# Replacements in an antibody Fv modelled against ATP phosphoribosyltransferase

The target was ATP phosphoribosyltransferase from Aspergillaceae.

Target sequence: MSTSSAGPERYKLIFFVPLEHVEQCKEAVFATGAGCFPGGKYTKCCFQTQGQGQFLPSGGANPAIGAVGQLERVEEMKVEVMCVGRSIMLDAVRELIKAHPYEEVAYEVYRMEEV

Starting Fv, with VH and VL each numbered sequentially: VH: QVQLVQSGAEVKKPGSSVKVSCKASGGNFRSSVIGWVRQAPGQGLEWVGSVYVFFDVTNYARKFQGRVTITADKSSNIAYMELTSLRFEDTAVYYCARLSLFNPIPFTSQQRRVPDVWGQGTTVTVSS VL: QSALTQPPSASGSPGQSVTISCTGTYNDVGNLAFVSWYQQHAGKVPKLMIFEVSKRLSGVPDRFSGSKSGNTASLTVSGLQAEDEADYYCSSFLASTKEKVFGGGTKLTVL

Modelled complex:
Amino acid sequence: MSTSSAGPERYKLIFFVPLEHVEQCKEAVFATGAGCFPGGKYTKCCFQTQGQGQFLPSGGANPAIGAVGQLERVEEMKVEVMCVGRSIMLDAVRELIKAHPYEEVAYEVYRMEEV
Amino acid sequence: QVQLVQSGAEVKKPGSSVKVSCKASGGNFRSSVIGWVRQAPGQGLEWVGSVYVFFDVTNYARKFQGRVTITADKSSNIAYMELTSLRFEDTAVYYCARLSLFNPIPFTSQQRRVPDVWGQGTTVTVSS
Amino acid sequence: QSALTQPPSASGSPGQSVTISCTGTYNDVGNLAFVSWYQQHAGKVPKLMIFEVSKRLSGVPDRFSGSKSGNTASLTVSGLQAEDEADYYCSSFLASTKEKVFGGGTKLTVL
Repeated sequence: MSTSSAGPERYKLIFFVPLEHVEQCKEAVFATGAGCFPGGKYTKCCFQTQGQGQFLPSGGANPAIGAVGQLERVEEMKVEVMCVGRSIMLDAVRELIKAHPYEEVAYEVYRMEEV
Repeated sequence: QVQLVQSGAEVKKPGSSVKVSCKASGGNFRSSVIGWVRQAPGQGLEWVGSVYVFFDVTNYARKFQGRVTITADKSSNIAYMELTSLRFEDTAVYYCARLSLFNPIPFTSQQRRVPDVWGQGTTVTVSS
Repeated sequence: QSALTQPPSASGSPGQSVTISCTGTYNDVGNLAFVSWYQQHAGKVPKLMIFEVSKRLSGVPDRFSGSKSGNTASLTVSGLQAEDEADYYCSSFLASTKEKVFGGGTKLTVL
């Protein structure tokens, strides 16, 4: 498959954070240039959702939260931010880790198809 | 199968600096978080700080802020801890450790890394 | 001063159970949901035994168990054996300063 591209690759950064810390994390991420739409007309762009994660600790799990066989639910703010270019994406993750209240940050990065 | 091998013992004078190395083999160093823990003779374990290798993000214990620098060289798979303005009470064994998540859940902040693979320790003696 | 307080020593006879406590200070260590426990034999490097309060690392005997209640975490060693003689440290995360902390350690003696 040929993937020659004249523009920078785009990434979706998704992270999860407690509600009381979401704004400090967003500001750190935006300061890198993340959330800027191509053309520069829109900045600090994201989509955020207050949501509930769930998981079922199964056989072999030793849960710190909940018990094996009981469905668990965790409240989080989910934030989605587009990053134009790999360097902005890496800077955004770096600044998110620095700003996040905890030593371990829940995040995912997806490379966006150019359609 | 991850192994951490540290540099040899050091004897230093007060006011000088020491730089301890920690070479990783096996596993993925670039995605690692490397922490440093010290233990003075006859004393307990004390956290020094850490580095997220890929991102070069450091966190230092407040006690060492301003005197410690933790770095990582991705090309050689070596992490370093440098402690400056050495005092007699800095005499200790200095350990590096890989911090791990055991069952990561990507949608929650309710997780913590823990030191699970330790280097053999480097004895630093500060004496005049 | 220390965010985690452990008794300096504990002892038991072979076959007995011993519990080592780890108490968080009111301000800093909160719910202790992420307490881990380390064993250190004399002259050896620390070894992770338990993480996230009660989860045993692979290869750790099931006679080692962890729990918490309020601001106190506990490591219980049942069926005590001579090889369990070691120093035991609890550890947690201090969110106010974003640093790991260790308790002062408990020397476990097998009588």

Every structure and binding outcome here was computed, not measured.

## VH Phe107 to Ile, VH Arg112 to Leu, VL Ala33 to Ser

This mutant was predicted to bind more weakly than the parent sequence. In CDR-H3, VH Phe107 had packed against target Phe16, whereas the smaller Ile lay against target Gly53, Gln54 and Phe55. VH Leu112 kept target Tyr102 but lost Glu103, and VL position 33 hardly participated. Losing an aromatic pairing and a positive charge may both have mattered.

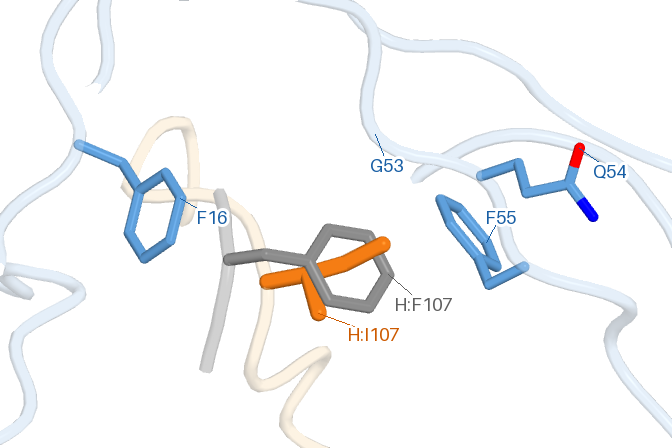
VH Phe107 to Ile near target Phe16 and Phe55, with the old side chain gray, the new orange and target residues blue. Only one of the repeated predictions is pictured each time, with dashes for its possible hydrogen bonds; a bond that most other predictions lack is treated as absent in the text.

## VH Pro106 to Val, VH Phe107 to Ile, VH Arg112 to Leu

Predicted affinity fell here too. VH Ile107 again left target Phe16 for Phe55, and VH Leu112 held only target Glu103. Neither residue at VH 106 made a lasting contact, so suspicion fell on the two repeated replacements.

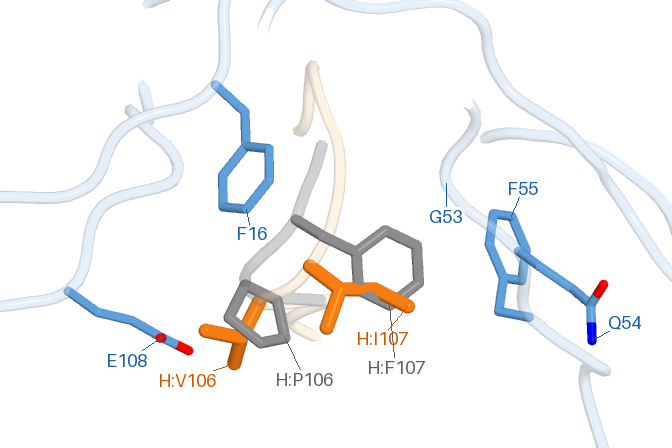
VH Phe107 to Ile and Pro106 to Val near target Phe16 and Phe55.

## VH Tyr52 to Phe, VH Phe107 to Gly, VL Ser54 to Asn

The modelled interaction got weaker. VH Phe52 still packed on target Ile97, and VL position 54 stayed peripheral. VH Gly107, lacking a side chain, only grazed target Phe16, and the Fv shifted, suggesting that the ring had helped seat CDR-H3.

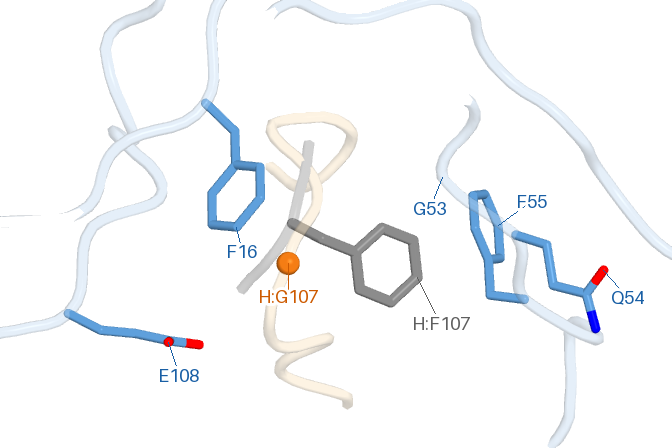
VH Phe107 to Gly near target Phe16 and Gly53.

## VL Ala33 to Gly, VL Lys55 to Arg

Predicted affinity hardly moved. VL Gly33 gave up a faint touch on target Ala64, and VL Arg55, in CDR-L2, lost the lysine's packing against target Asn62 and Pro63. These loop contacts apparently contributed little.

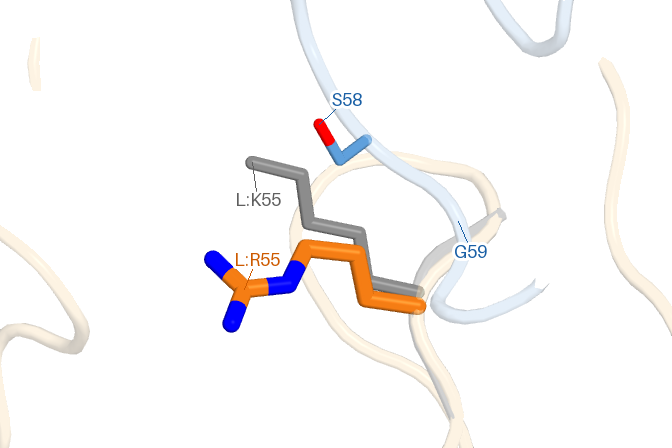
VL Lys55 to Arg near target Ser58 and Gly59, with the old binder overlaid on the new pose.

## VH Arg112 to Val, VL Lys55 to Leu, VL Lys100 to Ser

Weaker binding was predicted. VH Val112 lost target Tyr102 and Glu103, while VL Leu55 retained target Asn62. In CDR-L3, VL Ser100 could not reproduce the lysine's salt bridge to target Glu103. That acid thus lost its positively charged partners, a plausible cause.

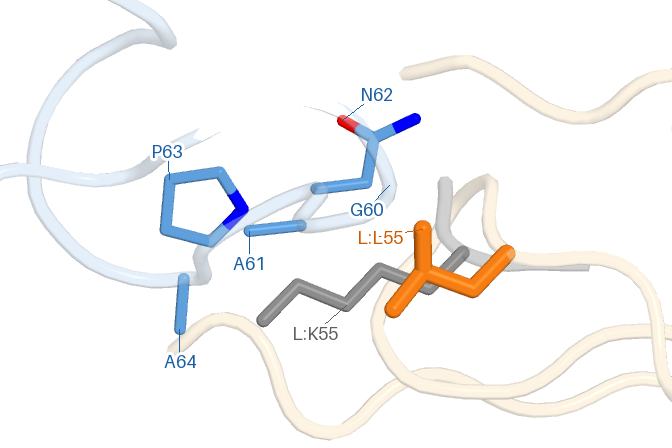
VL Lys55 to Leu beside target Asn62 and Pro63.

## VH Ser109 to Tyr, VL Glu52 to Tyr

The modelled interaction stayed about as strong. VH Ser109 had hydrogen-bonded to target Glu76; Tyr instead packed against target Val17, Pro18, Glu76, His100 and Tyr102, perhaps compensating with buried surface. VL position 52 touched target Ala64 either way.

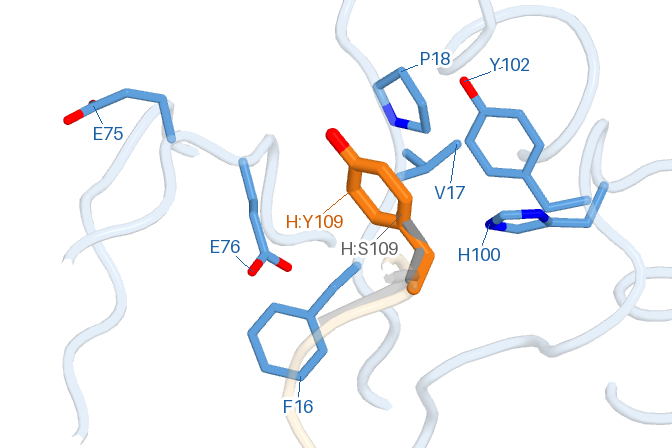
VH Ser109 to Tyr among target Pro18, Glu76, His100 and Tyr102.

## VH Pro106 to Leu, VL Phe93 to Met, VL Lys100 to Ala

This mutant was expected to bind more weakly. VH Leu106 only brushed the target. VL Met93 kept target Glu103 but lost the ring's packing on Tyr102, and VL Ala100 removed the salt bridge to target Glu103. Either CDR-L3 loss could explain the decline.

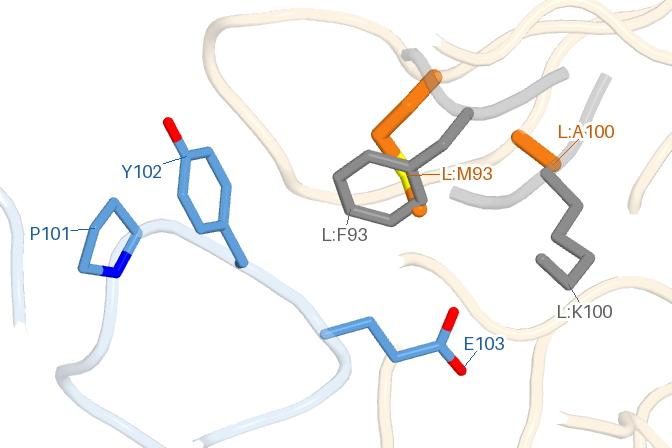
VL Phe93 to Met and Lys100 to Ala beside target Tyr102 and Glu103.

## VH Gln110 to Arg, VL Lys55 to Asn, VL Thr97 to Tyr

Predicted affinity rose, and this mutant became the parent sequence. Where VL Lys55 had merely packed, Asn hydrogen-bonded to both the backbone and side chain of target Asn62, as a short amide can. VH Arg110 remained marginal and VL Tyr97 made no stable contact. Elsewhere, VH Ile105 gained target Ile65, and VH Ser109 traded hydrogen bonds with target Glu76 for His100 and the Ala106 backbone. No replacement could be credited alone.

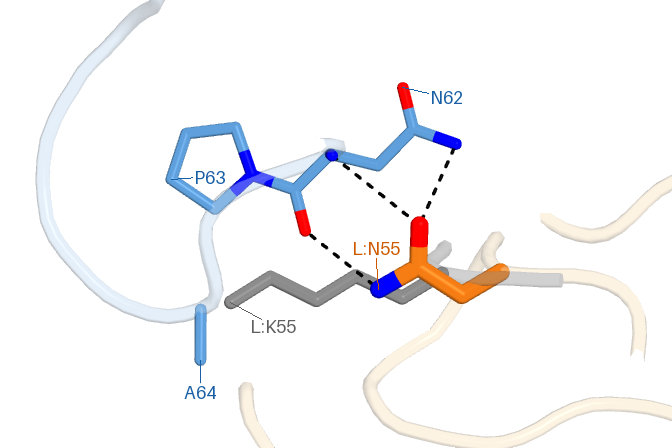
VL Lys55 to Asn beside target Asn62.

## VH Phe55 to Leu, VH Pro106 to Tyr

Predicted binding was essentially unchanged. In CDR-H2, VH Leu55 kept Val93 and Arg94 on the target helix but no longer reached Ile97. VH Tyr106 lost the packing that proline now made on target Phe55. VH Phe107 picked up that residue and target Gln54, possibly offsetting the losses.

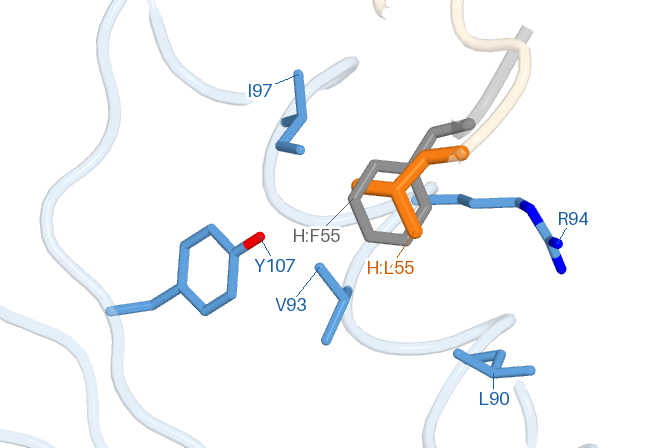
VH Phe55 to Leu beside target Val93, Arg94 and Ile97.

## VH Val57 to Thr, VL Asn55 to Met, VL Lys98 to Arg

Predicted affinity fell sharply. The more polar VH Thr57 lost target Arg94 and Ile97, keeping Lys98. VL Met55 forfeited the hydrogen bonds to target Asn62. VL Lys98 had bonded to the backbone of target Ile97, Lys98 and His100 at the helix end, where carbonyls suit a compact ammonium group; Arg reached only His100. The Fv also shifted, perhaps because separate anchors loosened together.

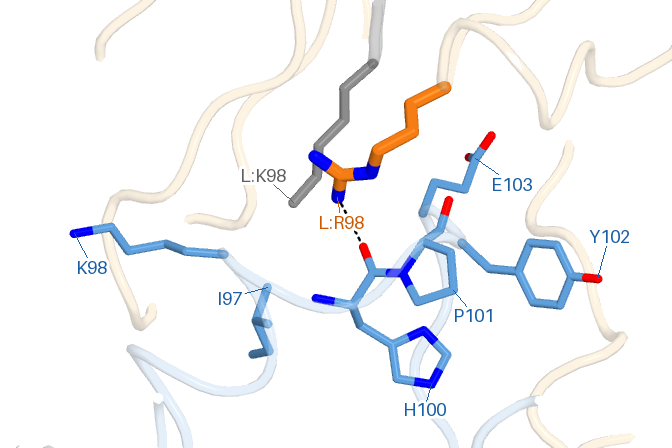
VL Lys98 to Arg near target Ile97, Lys98 and His100.

## VH Tyr52 to Arg, VH Arg110 to Gln, VL Asn55 to Lys

The modelled interaction was about as strong as the parent sequence's. VH Arg52 kept target Ile97 and exchanged a hydrogen bond to the Glu103 backbone for a salt bridge with Glu104. VH Gln110 packed on target Ile65, while VL Lys55 bonded to target Asn62 only at its backbone. These two reversions may have masked a gain from the salt bridge.

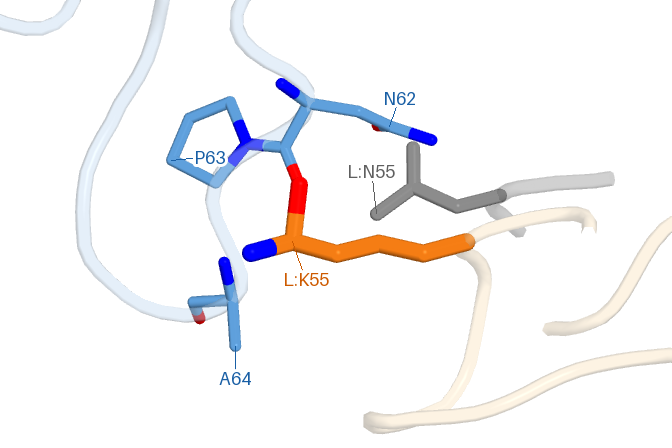
VL Asn55 to Lys beside target Asn62 and Pro63.

## VH Phe55 to Leu, VH Gln111 to Phe

This pair was predicted to bind more weakly. VH Leu55 again lost target Ile97. VH position 111 moved from target Glu104 to Ile65, which VH Ile105 stopped touching. Since VH Leu55 had been tolerated earlier, the bulky ring in CDR-H3 seemed the likelier cause.

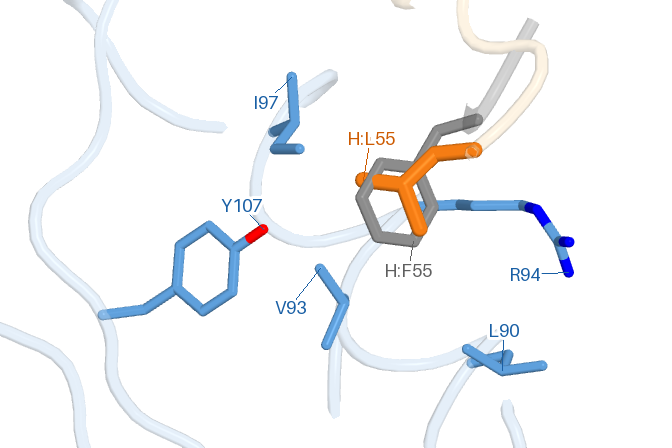
VH Phe55 to Leu against target Val93, Arg94 and Ile97.

## VH Arg110 to Lys, VH Arg112 to Tyr, VL Lys100 to Arg

The modelled interaction got stronger, making this the new parent sequence. VH Lys110 packed on target Tyr102, which Arg had only skimmed, and VL Arg100 preserved the salt bridge to target Glu103. VH Tyr112 made no lasting contact, so the arginine's contacts there were evidently dispensable in this setting. Several hydrogen bonds disappeared elsewhere, and the contacts did not fully explain the gain.

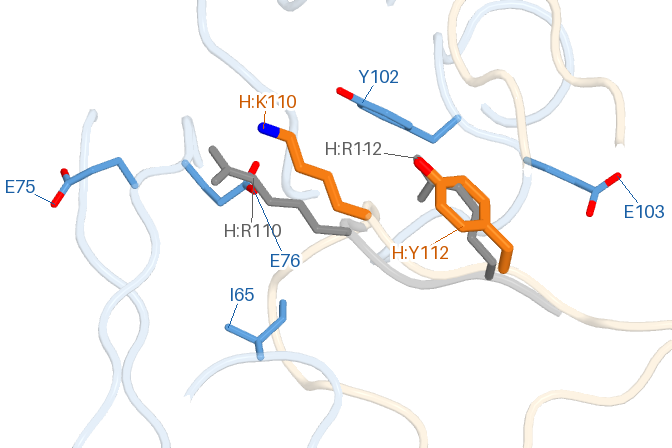
VH Arg110 to Lys and Arg112 to Tyr near target Tyr102 and Glu103.

## VH Phe55 to Leu, VH Phe107 to Tyr, VH Gln111 to Pro

Predicted affinity dropped. VH Leu55 once more missed target Ile97, while VH Tyr107 matched the phenylalanine's packing on target Phe16 and Gly53. VH Pro111 largely withdrew from target Glu104 and may also have constrained the loop.

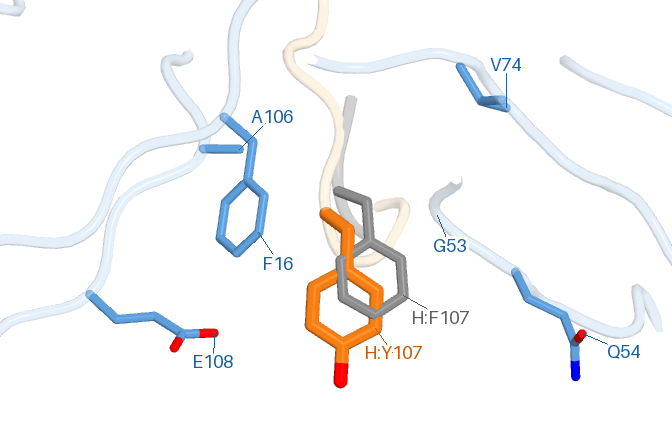
VH Phe107 to Tyr beside target Phe16 and Gly53.

## VH Tyr52 to Arg, VH Pro104 to Arg

This mutant was predicted to bind more tightly and became the parent sequence. VH Arg52 traded packing on target Ile97 for a hydrogen bond to the Glu103 backbone and a salt bridge with Glu104. VH Arg104, where proline had made no stable contact, also paired with target Glu104 and bonded to the Val105 backbone. Charge complementarity probably helped, though neither arginine was tested alone.

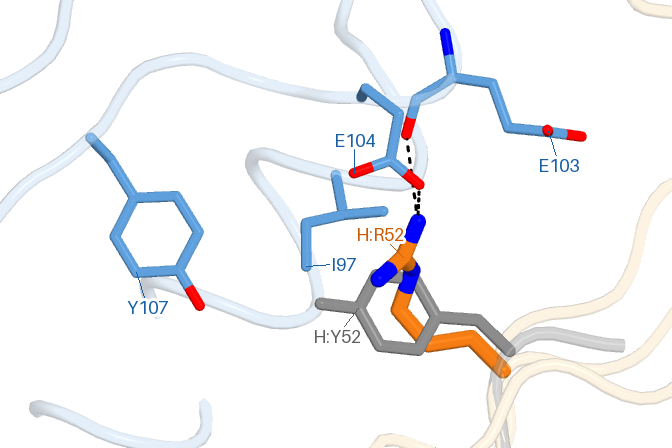
VH Tyr52 to Arg near target Ile97, Glu103 and Glu104.

## VH Thr58 to Glu, VH Pro106 to Tyr, VL Ser54 to Asn

The modelled interaction weakened. VH position 58 stayed out of contact, and VH Tyr106 lost target Phe55, as in an earlier neutral mutant. VL Asn54 only packed against target Asn62, where serine had hydrogen-bonded. That loss, or added negative charge near an acidic site, may have contributed.

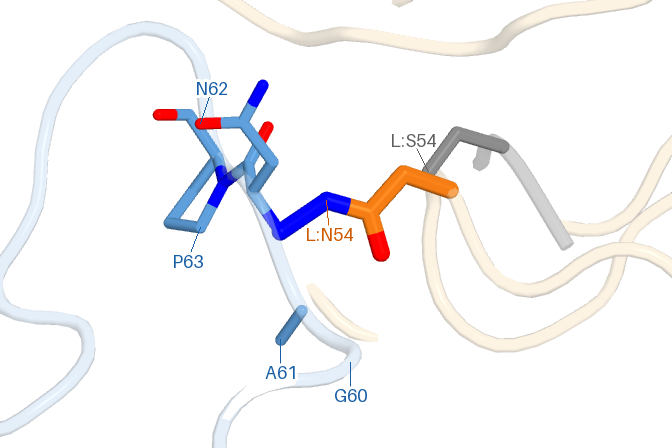
VL Ser54 to Asn beside target Asn62.

## VH Phe107 to Tyr, VH Thr108 to His

This mutant was predicted to bind more weakly. VH Tyr107 kept target Phe16 but lost Gly53. The larger VH His108 packed against target Ile65 and Val74, where threonine had made only glancing contacts. VH Ile105 lost target Ile65 and VH Pro106 lost target Phe55, suggesting that the added bulk displaced its neighbors.

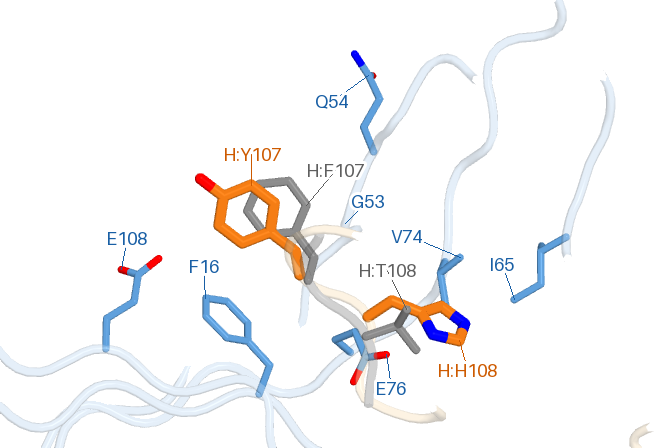
VH Phe107 to Tyr and Thr108 to His near target Phe16, Ile65 and Val74.

## The resulting design and the target's preferences

The best design carried VH Arg52, Arg104, Lys110 and Tyr112 with VL Asn55, Tyr97 and Arg100. It was predicted to bind far more tightly than the starting Fv, with a confidently modelled interface.

Final sequence: VH: QVQLVQSGAEVKKPGSSVKVSCKASGGNFRSSVIGWVRQAPGQGLEWVGSVRVFFDVTNYARKFQGRVTITADKSSNIAYMELTSLRFEDTAVYYCARLSLFNRIPFTSKQYRVPDVWGQGTTVTVSS VL: QSALTQPPSASGSPGQSVTISCTGTYNDVGNLAFVSWYQQHAGKVPKLMIFEVSNRLSGVPDRFSGSKSGNTASLTVSGLQAEDEADYYCSSFLASYKERVFGGGTKLTVL

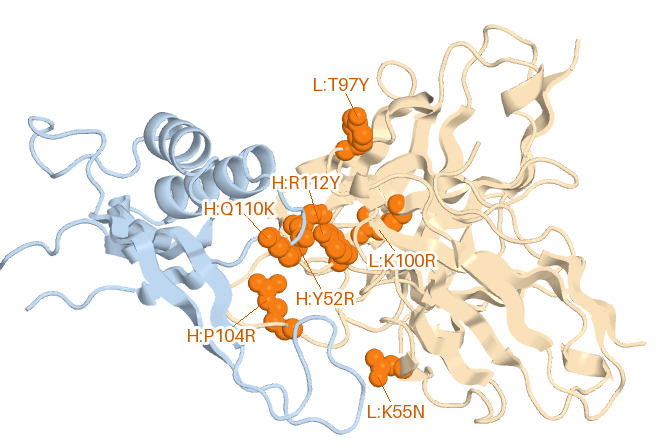
The whole final complex, with the target pale blue, the Fv pale orange and side chains differing from the start as orange spheres.

The predictions favored positive charge around the target's acidic loop: VH Arg52, Arg104 and Arg113 at target Glu104, and Lys or Arg at VL 100 for target Glu103. They favored hydrophobic side chains at VH 54, 55 and 57 along the target helix, with VL Lys98 bonding to the backbone just beyond it. VH Ile105, Pro106 and Phe107 covered the target's strand surface around Phe16 and Phe55, VH Ser109 and Lys110 met target Tyr102, and small polar residues at VL 54 and 55 suited the target's Asn62 loop.

The predictions disfavored mutants that replaced VH Phe107, neutralized VL 100, put rings at VH 108 or 111, or loosened the helix and Asn62 contacts together. Because replacements always came in combination, these preferences remained inferences.